Scientist: The target is an HMA domain-containing protein from Clostridiaceae: MKSSIKIIGMKTSEDIKKIKNAVASNTGVVACEINKEKGEVSIIYDDYFSKLDKIIDSIELLGYTVV

The starting design is a 94-residue minibinder: GPKIEIKQEGDNIFVTLEDEKGEKREWELFIKNFDPTTYAFVFAAIKTIISDFKEEVKEPEELELIVSGDTSEKFIEKMKKIAKKFGLKLRIEQ

This is the structural model for those sequences.
């Protein structure tokens, strides 16, 4: 399963590291690509183990807004 | 021409995509989240990344797959099968 999401507030290298770590901590997430300029994150995951909503929750818990 | 580089550095796999203009994108694969002996999810992700990028490039017939870093013989054999499946030129780098 591949999904792309847009994140508001992802501006610094530290933001990218925090978001990548939050995404990677979800069971079933296999790969992640971050586009800093567009504020986009693309995620490859096994939806048997994880749902996109749970991954988004992990990002929003850090204080970022997912659009 | 356009390139896909798959680089393994220990528990880290990075897939770098370079288009015909030289613009680069990078995927990080989280192999420590999975049983290393199966790697099935890692190879499925690699196939997805390759398939999508091949559809994005203007000259997919020129697309080269480069495998580099500290890779195992089993990983290289899988990459050979993937390159054949997608009709890619394959280069193994030390």
């Amino acid at each position: 399963m591949k999904s792309s999401i847009k994140i508001i507030g992802m501006k610094t290298s530290e933001d990218i590291k925090k978001i990548k770590n939050a995404v990677a901590s979800n069971t079933g997430v296999v790969a992640c690509e971050i586009n800093k300029e567009k504020g986009e994150v693309s995620i490859i995951y096994d939806d048997y183990f994880s749902k996109l909503d749970k991954i988004i929750d992990s990002i929003e818990l850090l204080g970022y807004t997912v659009v | 021409g356009p390139k896909i580089e798959i680089k393994q550095e220990g528990d880290n796999i990075f897939v770098t995509l370079e288009d015909e203009k030289g613009e680069k994108r990078e995927w990080e694969l989280f192999i420590k989240n999975f049983d290393p002996t199966t790697y099935a999810f890692v190879f499925a992700a690699i196939k997805t990344i390759i398939s999508d990028f091949k559809e994005e490039v203007k000259e997919p017939e020129e697309l080269e797959l480069i495998v580099s870093g500290d890779t195992s013989e089993k990983f290289i054999e899988k990459m050979k099968k993937i390159a054949k499946k997608f009709g890619l030129k394959l280069r193994i780098e030390q």

Where do they meet?

Colleague: The binder's third strand pairs with the target's strand at Val30 and Cys32, beside the target helix carrying Lys20 and Ala24. The binder's first helix covers target Val30 and Ile44. Every structure and binding effect here is computed, not measured. Each design mutates the parent sequence, the best binder so far.

Scientist: Take E28R with L29K. On the binder's third strand, Glu28 forms a salt bridge with target Lys20 and a backbone hydrogen bond with Cys32, while Leu29 rests on target Ala31.

Colleague: Predicted affinity falls sharply, and no reliable pose emerges. Arginine may repel Lys20, and lysine may bury a charge, but their effects can't be separated.

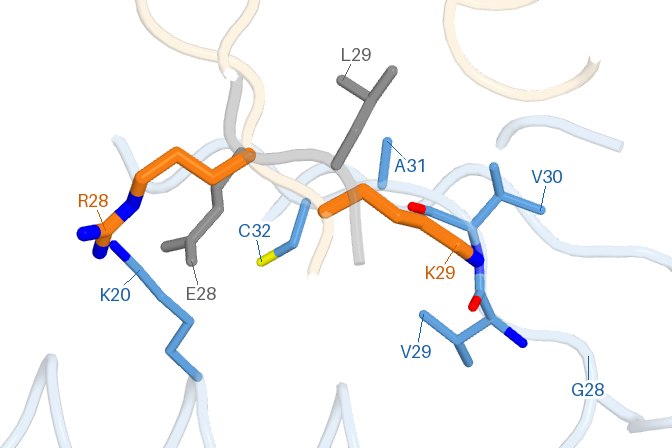
E28R and L29K overlaid on the earlier pose near target Lys20 and Ala31, with old side chains gray, new ones orange and target residues blue. Throughout, dashed lines are the polar contacts of just the one model drawn; the description keeps to bonds found in a majority of the models.

Scientist: What about E28I, F30P and F34S? Binder Phe30 lies against target Lys20, Ala24 and Val29 and backbone-bonds to Val30. Loop residue Phe34 covers target Gly28 through Val30.

Colleague: The trio is predicted to be strongly deleterious, leaving the binding mode uncertain. Proline lacks the amide hydrogen for strand pairing, and both rings and the salt bridge go too, so any could matter.

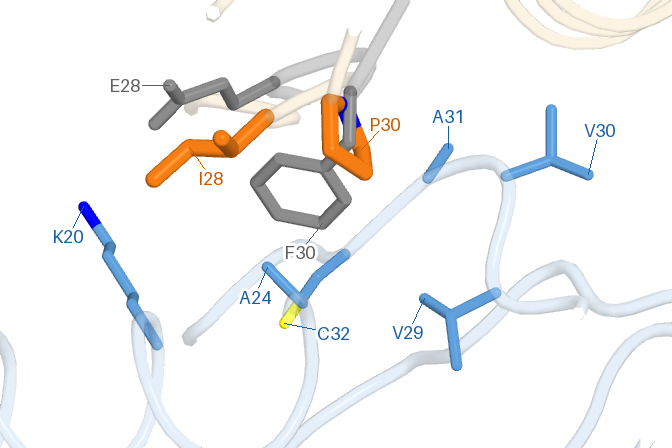
F30P and E28I near target Lys20, Ala24, Val30 and Cys32.

Scientist: And E26K with F34Y? Binder Glu26, on the third strand, only grazes target Cys32 through Ile34.

Colleague: Together they are predicted to be neutral, so the parent stays. Lys26 remains peripheral and Tyr34 loosens its contact, while binder Trp27 gains a hydrogen bond to target Glu33 and Glu28 packs against Lys20. Small shifts may cancel.

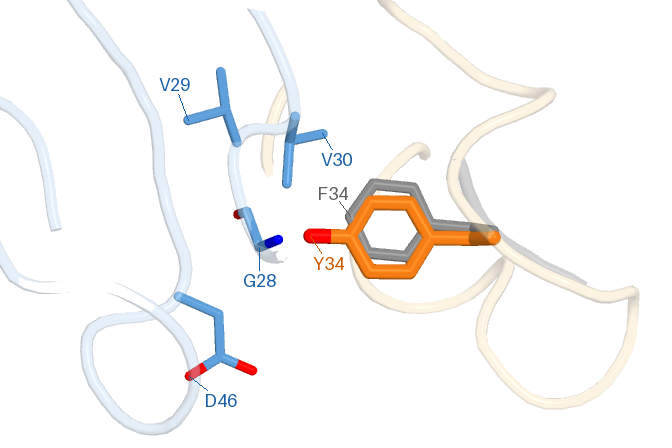
F34Y beside target Gly28, Val29 and Val30.

Scientist: How does L29M fare, changing the residue on target Ala31?

Colleague: Predicted affinity holds steady, and Leu29 stays. Methionine, similarly sized and nonpolar, makes the same contact.

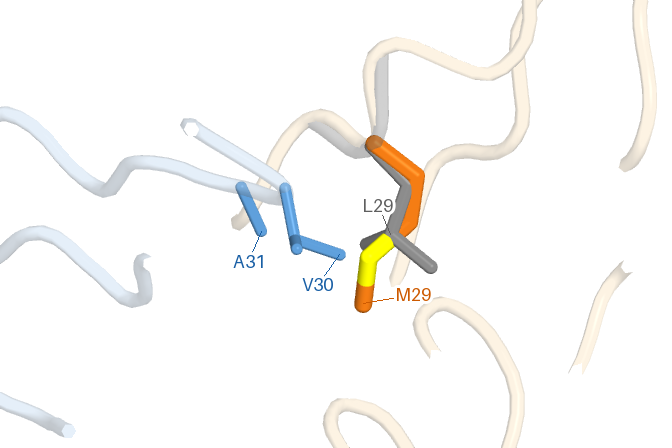
L29M beside target Val30 and Ala31.

Scientist: Consider Q8E with F41R. Binder Gln8, on the first strand, has no stable target contact. Phe41, in the first helix, sits against target Val30 and Asp46.

Colleague: The pair is predicted to be beneficial and enters the parent sequence. Arg41 keeps Val30, reaches target Phe49 and forms a salt bridge with Asp46, although binder Phe34 loses Gly28. Arginine's nonpolar stem and charged tip plausibly suit this mixed patch. Glu8 stays clear of the target, but an indirect contribution remains possible.

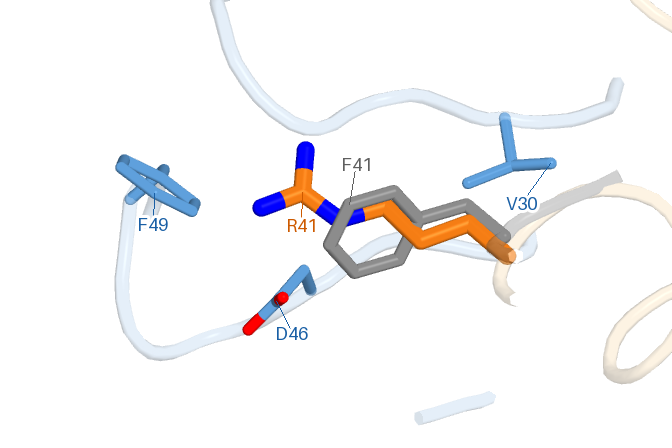
F41R among target Val30, Asp46 and Phe49.

Scientist: What does L29A do at the Ala31 contact?

Colleague: Predicted affinity rises, and the mutation is kept. Ala29 only brushes target Val30 and Ala31, so contacts don't explain the gain. Perhaps a smaller side chain lets the strands settle together.

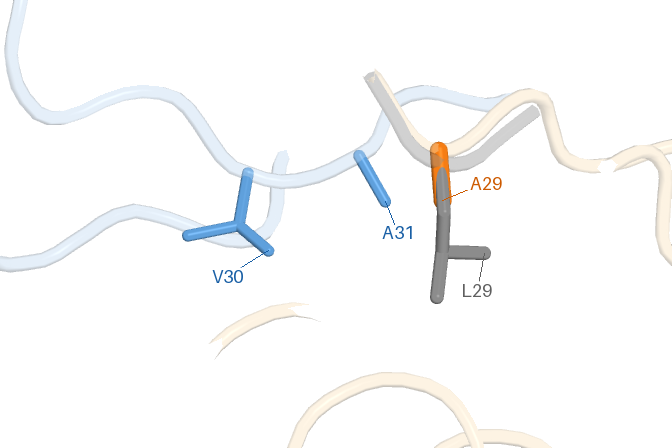
L29A beside target Val30 and Ala31.

Scientist: And W27F? Binder Trp27 spreads from the third strand across target Lys2, Ala31 through Glu33, and Ser42 through Ile44, and now hydrogen-bonds to Glu33.

Colleague: It is predicted to be severely deleterious. Phenylalanine retains only packing against Glu33 and Ile44. Its smaller ring probably cannot span this surface, and it lacks the indole NH for hydrogen bonding.

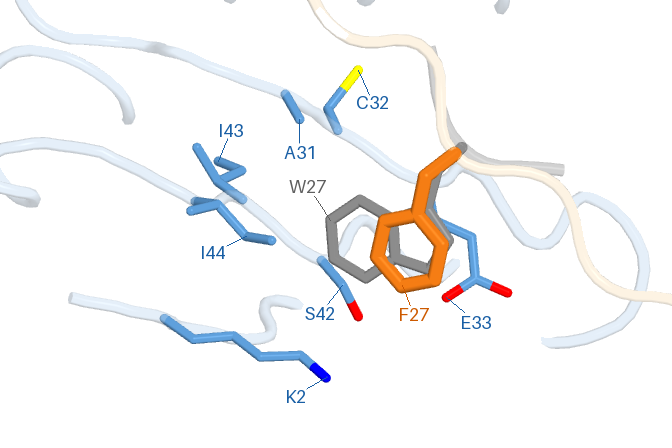
W27F against target Lys2, Ala31, Glu33 and Ile44.

Scientist: How about V42M, where the binder's helix just skims target Val30?

Colleague: Predicted affinity falls steeply. Methionine gains no contact, and binder Arg41 loses target Phe49. The longer side chain may disturb how the helix sits.

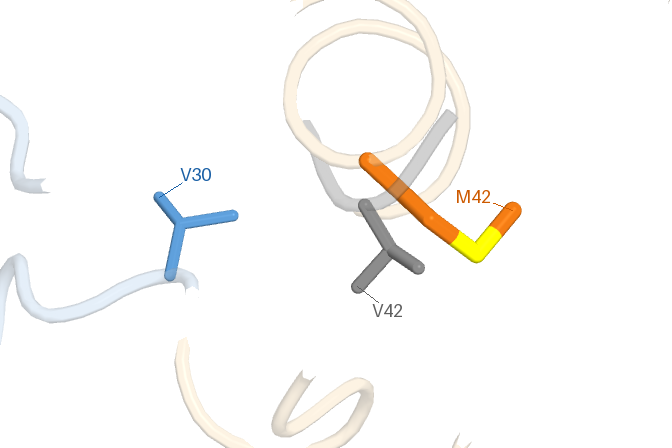
V42M near target Val30.

Scientist: What about E28L alone, at the salt bridge with target Lys20?

Colleague: The prediction is strongly deleterious. The backbone bond to Cys32 survives, but leucine offers Lys20 no polar partner, which likely accounts for the loss.

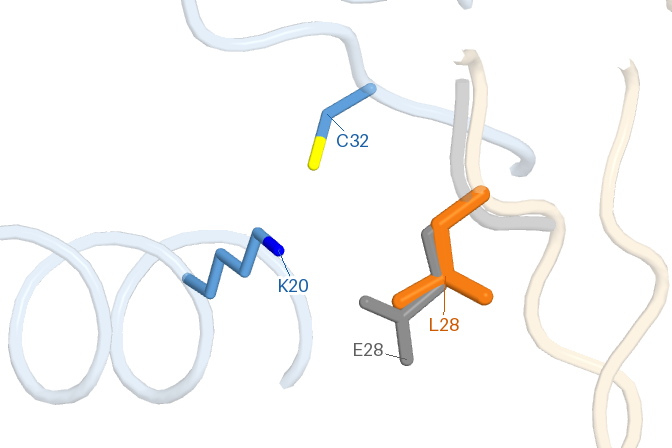
E28L near target Lys20 and Cys32.

Scientist: And E28K with A45L? Binder Ala45, in the helix, nestles against target Val30 and Ile44.

Colleague: Predicted affinity falls a long way, with no dependable pose. Lysine could repel target Lys20, and leucine could crowd a close fit. Either might suffice.

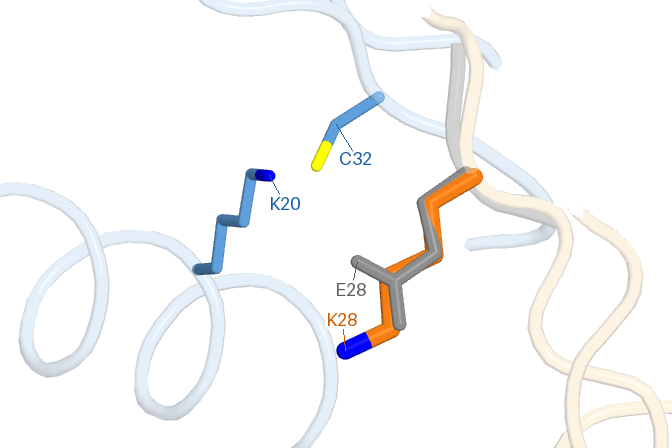
E28K near target Lys20 and Cys32.

Scientist: What if E28W puts a ring where that salt bridge is?

Colleague: That is predicted to be highly deleterious. Tryptophan keeps the backbone bond and packs against target Lys20 and Cys32 through Ile34, but binder Trp27 loses its hydrogen bond to Glu33. Extra packing apparently cannot replace the polar interactions.

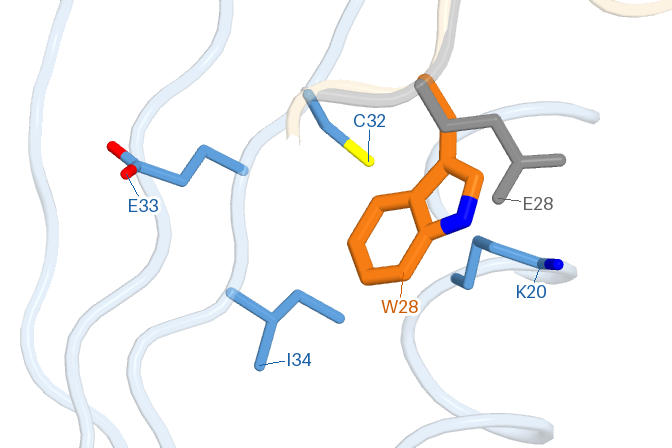
E28W against target Lys20, Cys32, Glu33 and Ile34.

Scientist: Take R25E, E26Q and E28R along the third strand. Binder Arg25 pairs with target Glu33, Glu26 is marginal, and Glu28 pairs with Lys20.

Colleague: Predicted affinity falls drastically. Glu25 now faces Glu33 and Arg28 faces Lys20, so salt bridges become like-charge pairs, the probable cause. Gln26 stays marginal, and Trp27 loses its hydrogen bond.

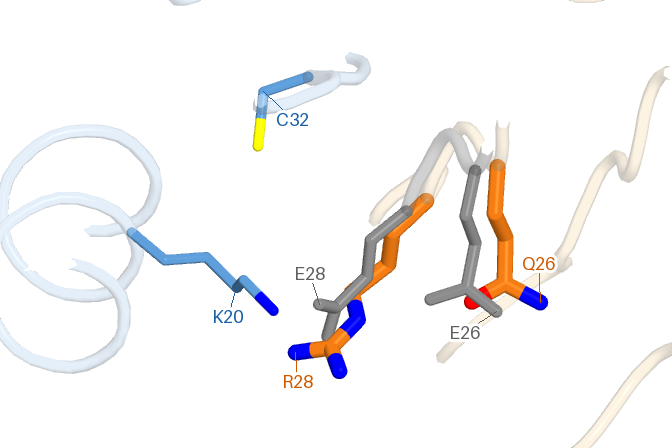
E28R and E26Q near target Lys20 and Cys32.

Scientist: What about K32R? In the current parent, this binder loop lysine hydrogen-bonds to the backbone of target Ala24 and Asn26.

Colleague: It is predicted to be beneficial and is carried forward. Arginine keeps those bonds and also reaches the backbone of target Val29. Its guanidinium group can donate in several directions, which probably suits these clustered carbonyls.

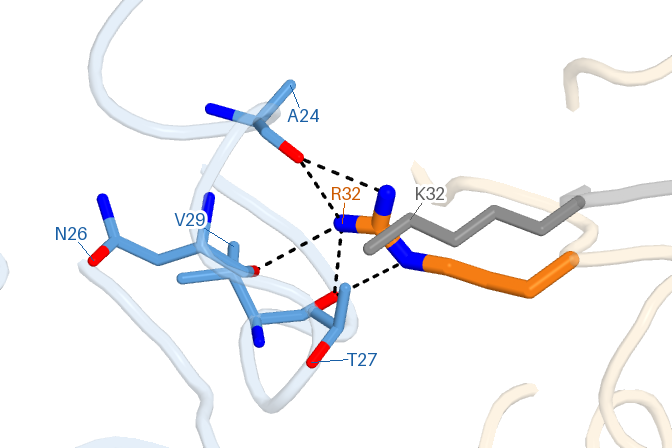
K32R beside target Ala24, Asn26, Thr27 and Val29.

Scientist: And E28T, N33R and T71D? Glu28 still pairs with target Lys20, while binder loop residues Asn33 and Thr71 have no lasting target contact.

Colleague: Predicted affinity rises, and all three join the parent sequence. Thr28 hydrogen-bonds to Lys20, packs against it and keeps the Cys32 backbone bond. Binder Phe30 regains packing on Lys20 too. Threonine favors strands and supplies an accepting oxygen, so a negative charge seems unnecessary. Arg33 and Asp71 make no stable contact, though the credit can't be divided.

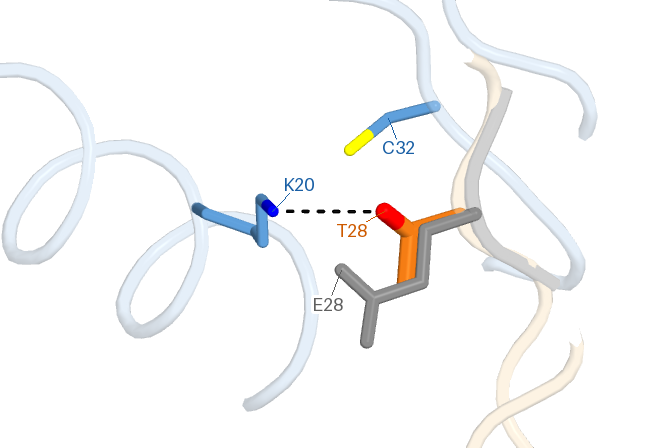
E28T beside target Lys20 and Cys32.

Scientist: How about E18V with F34D? Binder Glu18, on the second strand, has no steady partner on the target, and Phe34 now leans on target Thr27.

Colleague: The predicted effect is neutral, so neither is adopted. Neither new residue holds a target contact, suggesting that Phe34's packing matters little.

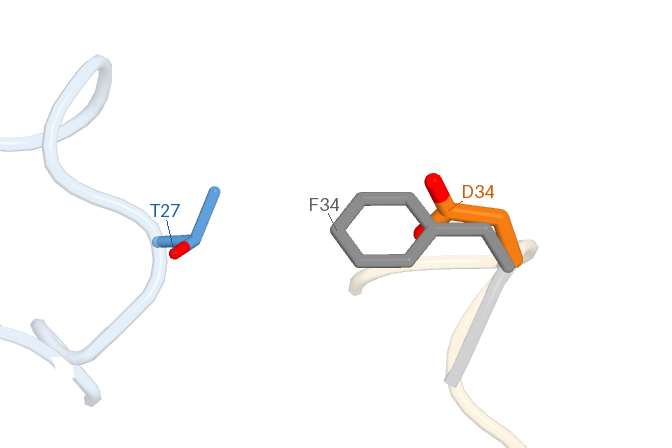
F34D near target Thr27.

Scientist: And V42E with T48F in the binder's helix? Val42 skims target Val30, and Thr48 now scarcely reaches Ile44.

Colleague: The combination is predicted to be deleterious. Phe48 packs against Ile44 and Glu42 still only skims Val30, while binder Arg32 and Phe34 lose their packing on target Thr27. The ring may shift the binder, or glutamate may sit poorly near a nonpolar surface.

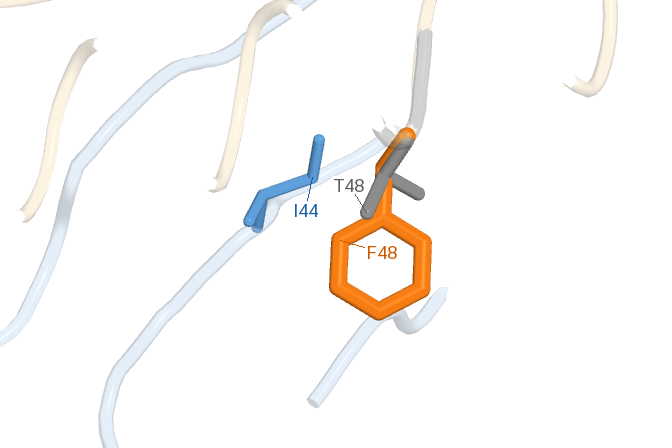
T48F beside target Ile44.

Scientist: Which design comes out best overall?

Colleague: The one carrying Q8E, E28T, L29A, K32R, N33R, F41R and T71D: GPKIEIKEEGDNIFVTLEDEKGEKREWTAFIRRFDPTTYARVFAAIKTIISDFKEEVKEPEELELIVSGDDSEKFIEKMKKIAKKFGLKLRIEQ

Its predicted affinity is far above the starting design's, and its interface is modelled with confidence.

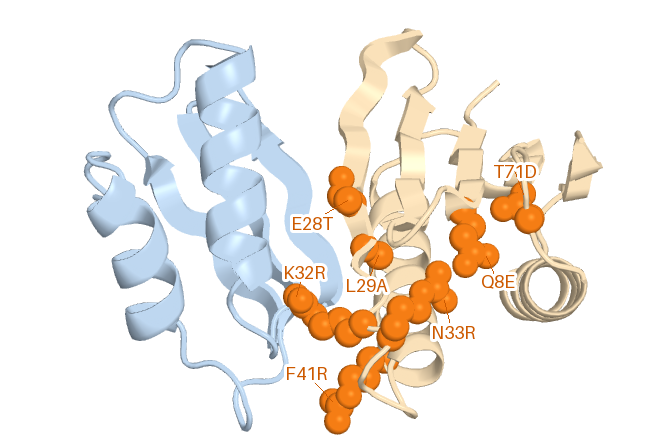
The final complex, with the target pale blue, the binder pale orange and side chains that differ from the start as orange spheres.

Scientist: So what does this target want from a binder?

Colleague: The predictions favor a strand paired with target Val30 and Cys32, carrying tryptophan at binder position 27 to span the sheet and Phe30 against the target helix. Position 28 suits an oxygen-bearing partner for target Lys20, such as threonine or glutamate, and position 29 suits alanine. Arginine fits at 32 for the target's backbone carbonyls, and probably at 41 for Asp46, Val30 and Phe49.

The best design also retains salt bridges from binder Arg25 to target Glu33 and from binder Asp52 to target Lys2, with binder Ala45 and Ile49 against target Ile44. Position 34 appears tolerant.

The predictions argue against shrinking Trp27, lengthening Val42, or putting positive or large nonpolar side chains at 28. Proline in the pairing strand, an acid at 25 and extra bulk at 45 or 48 also look risky, though each appears only alongside other mutations.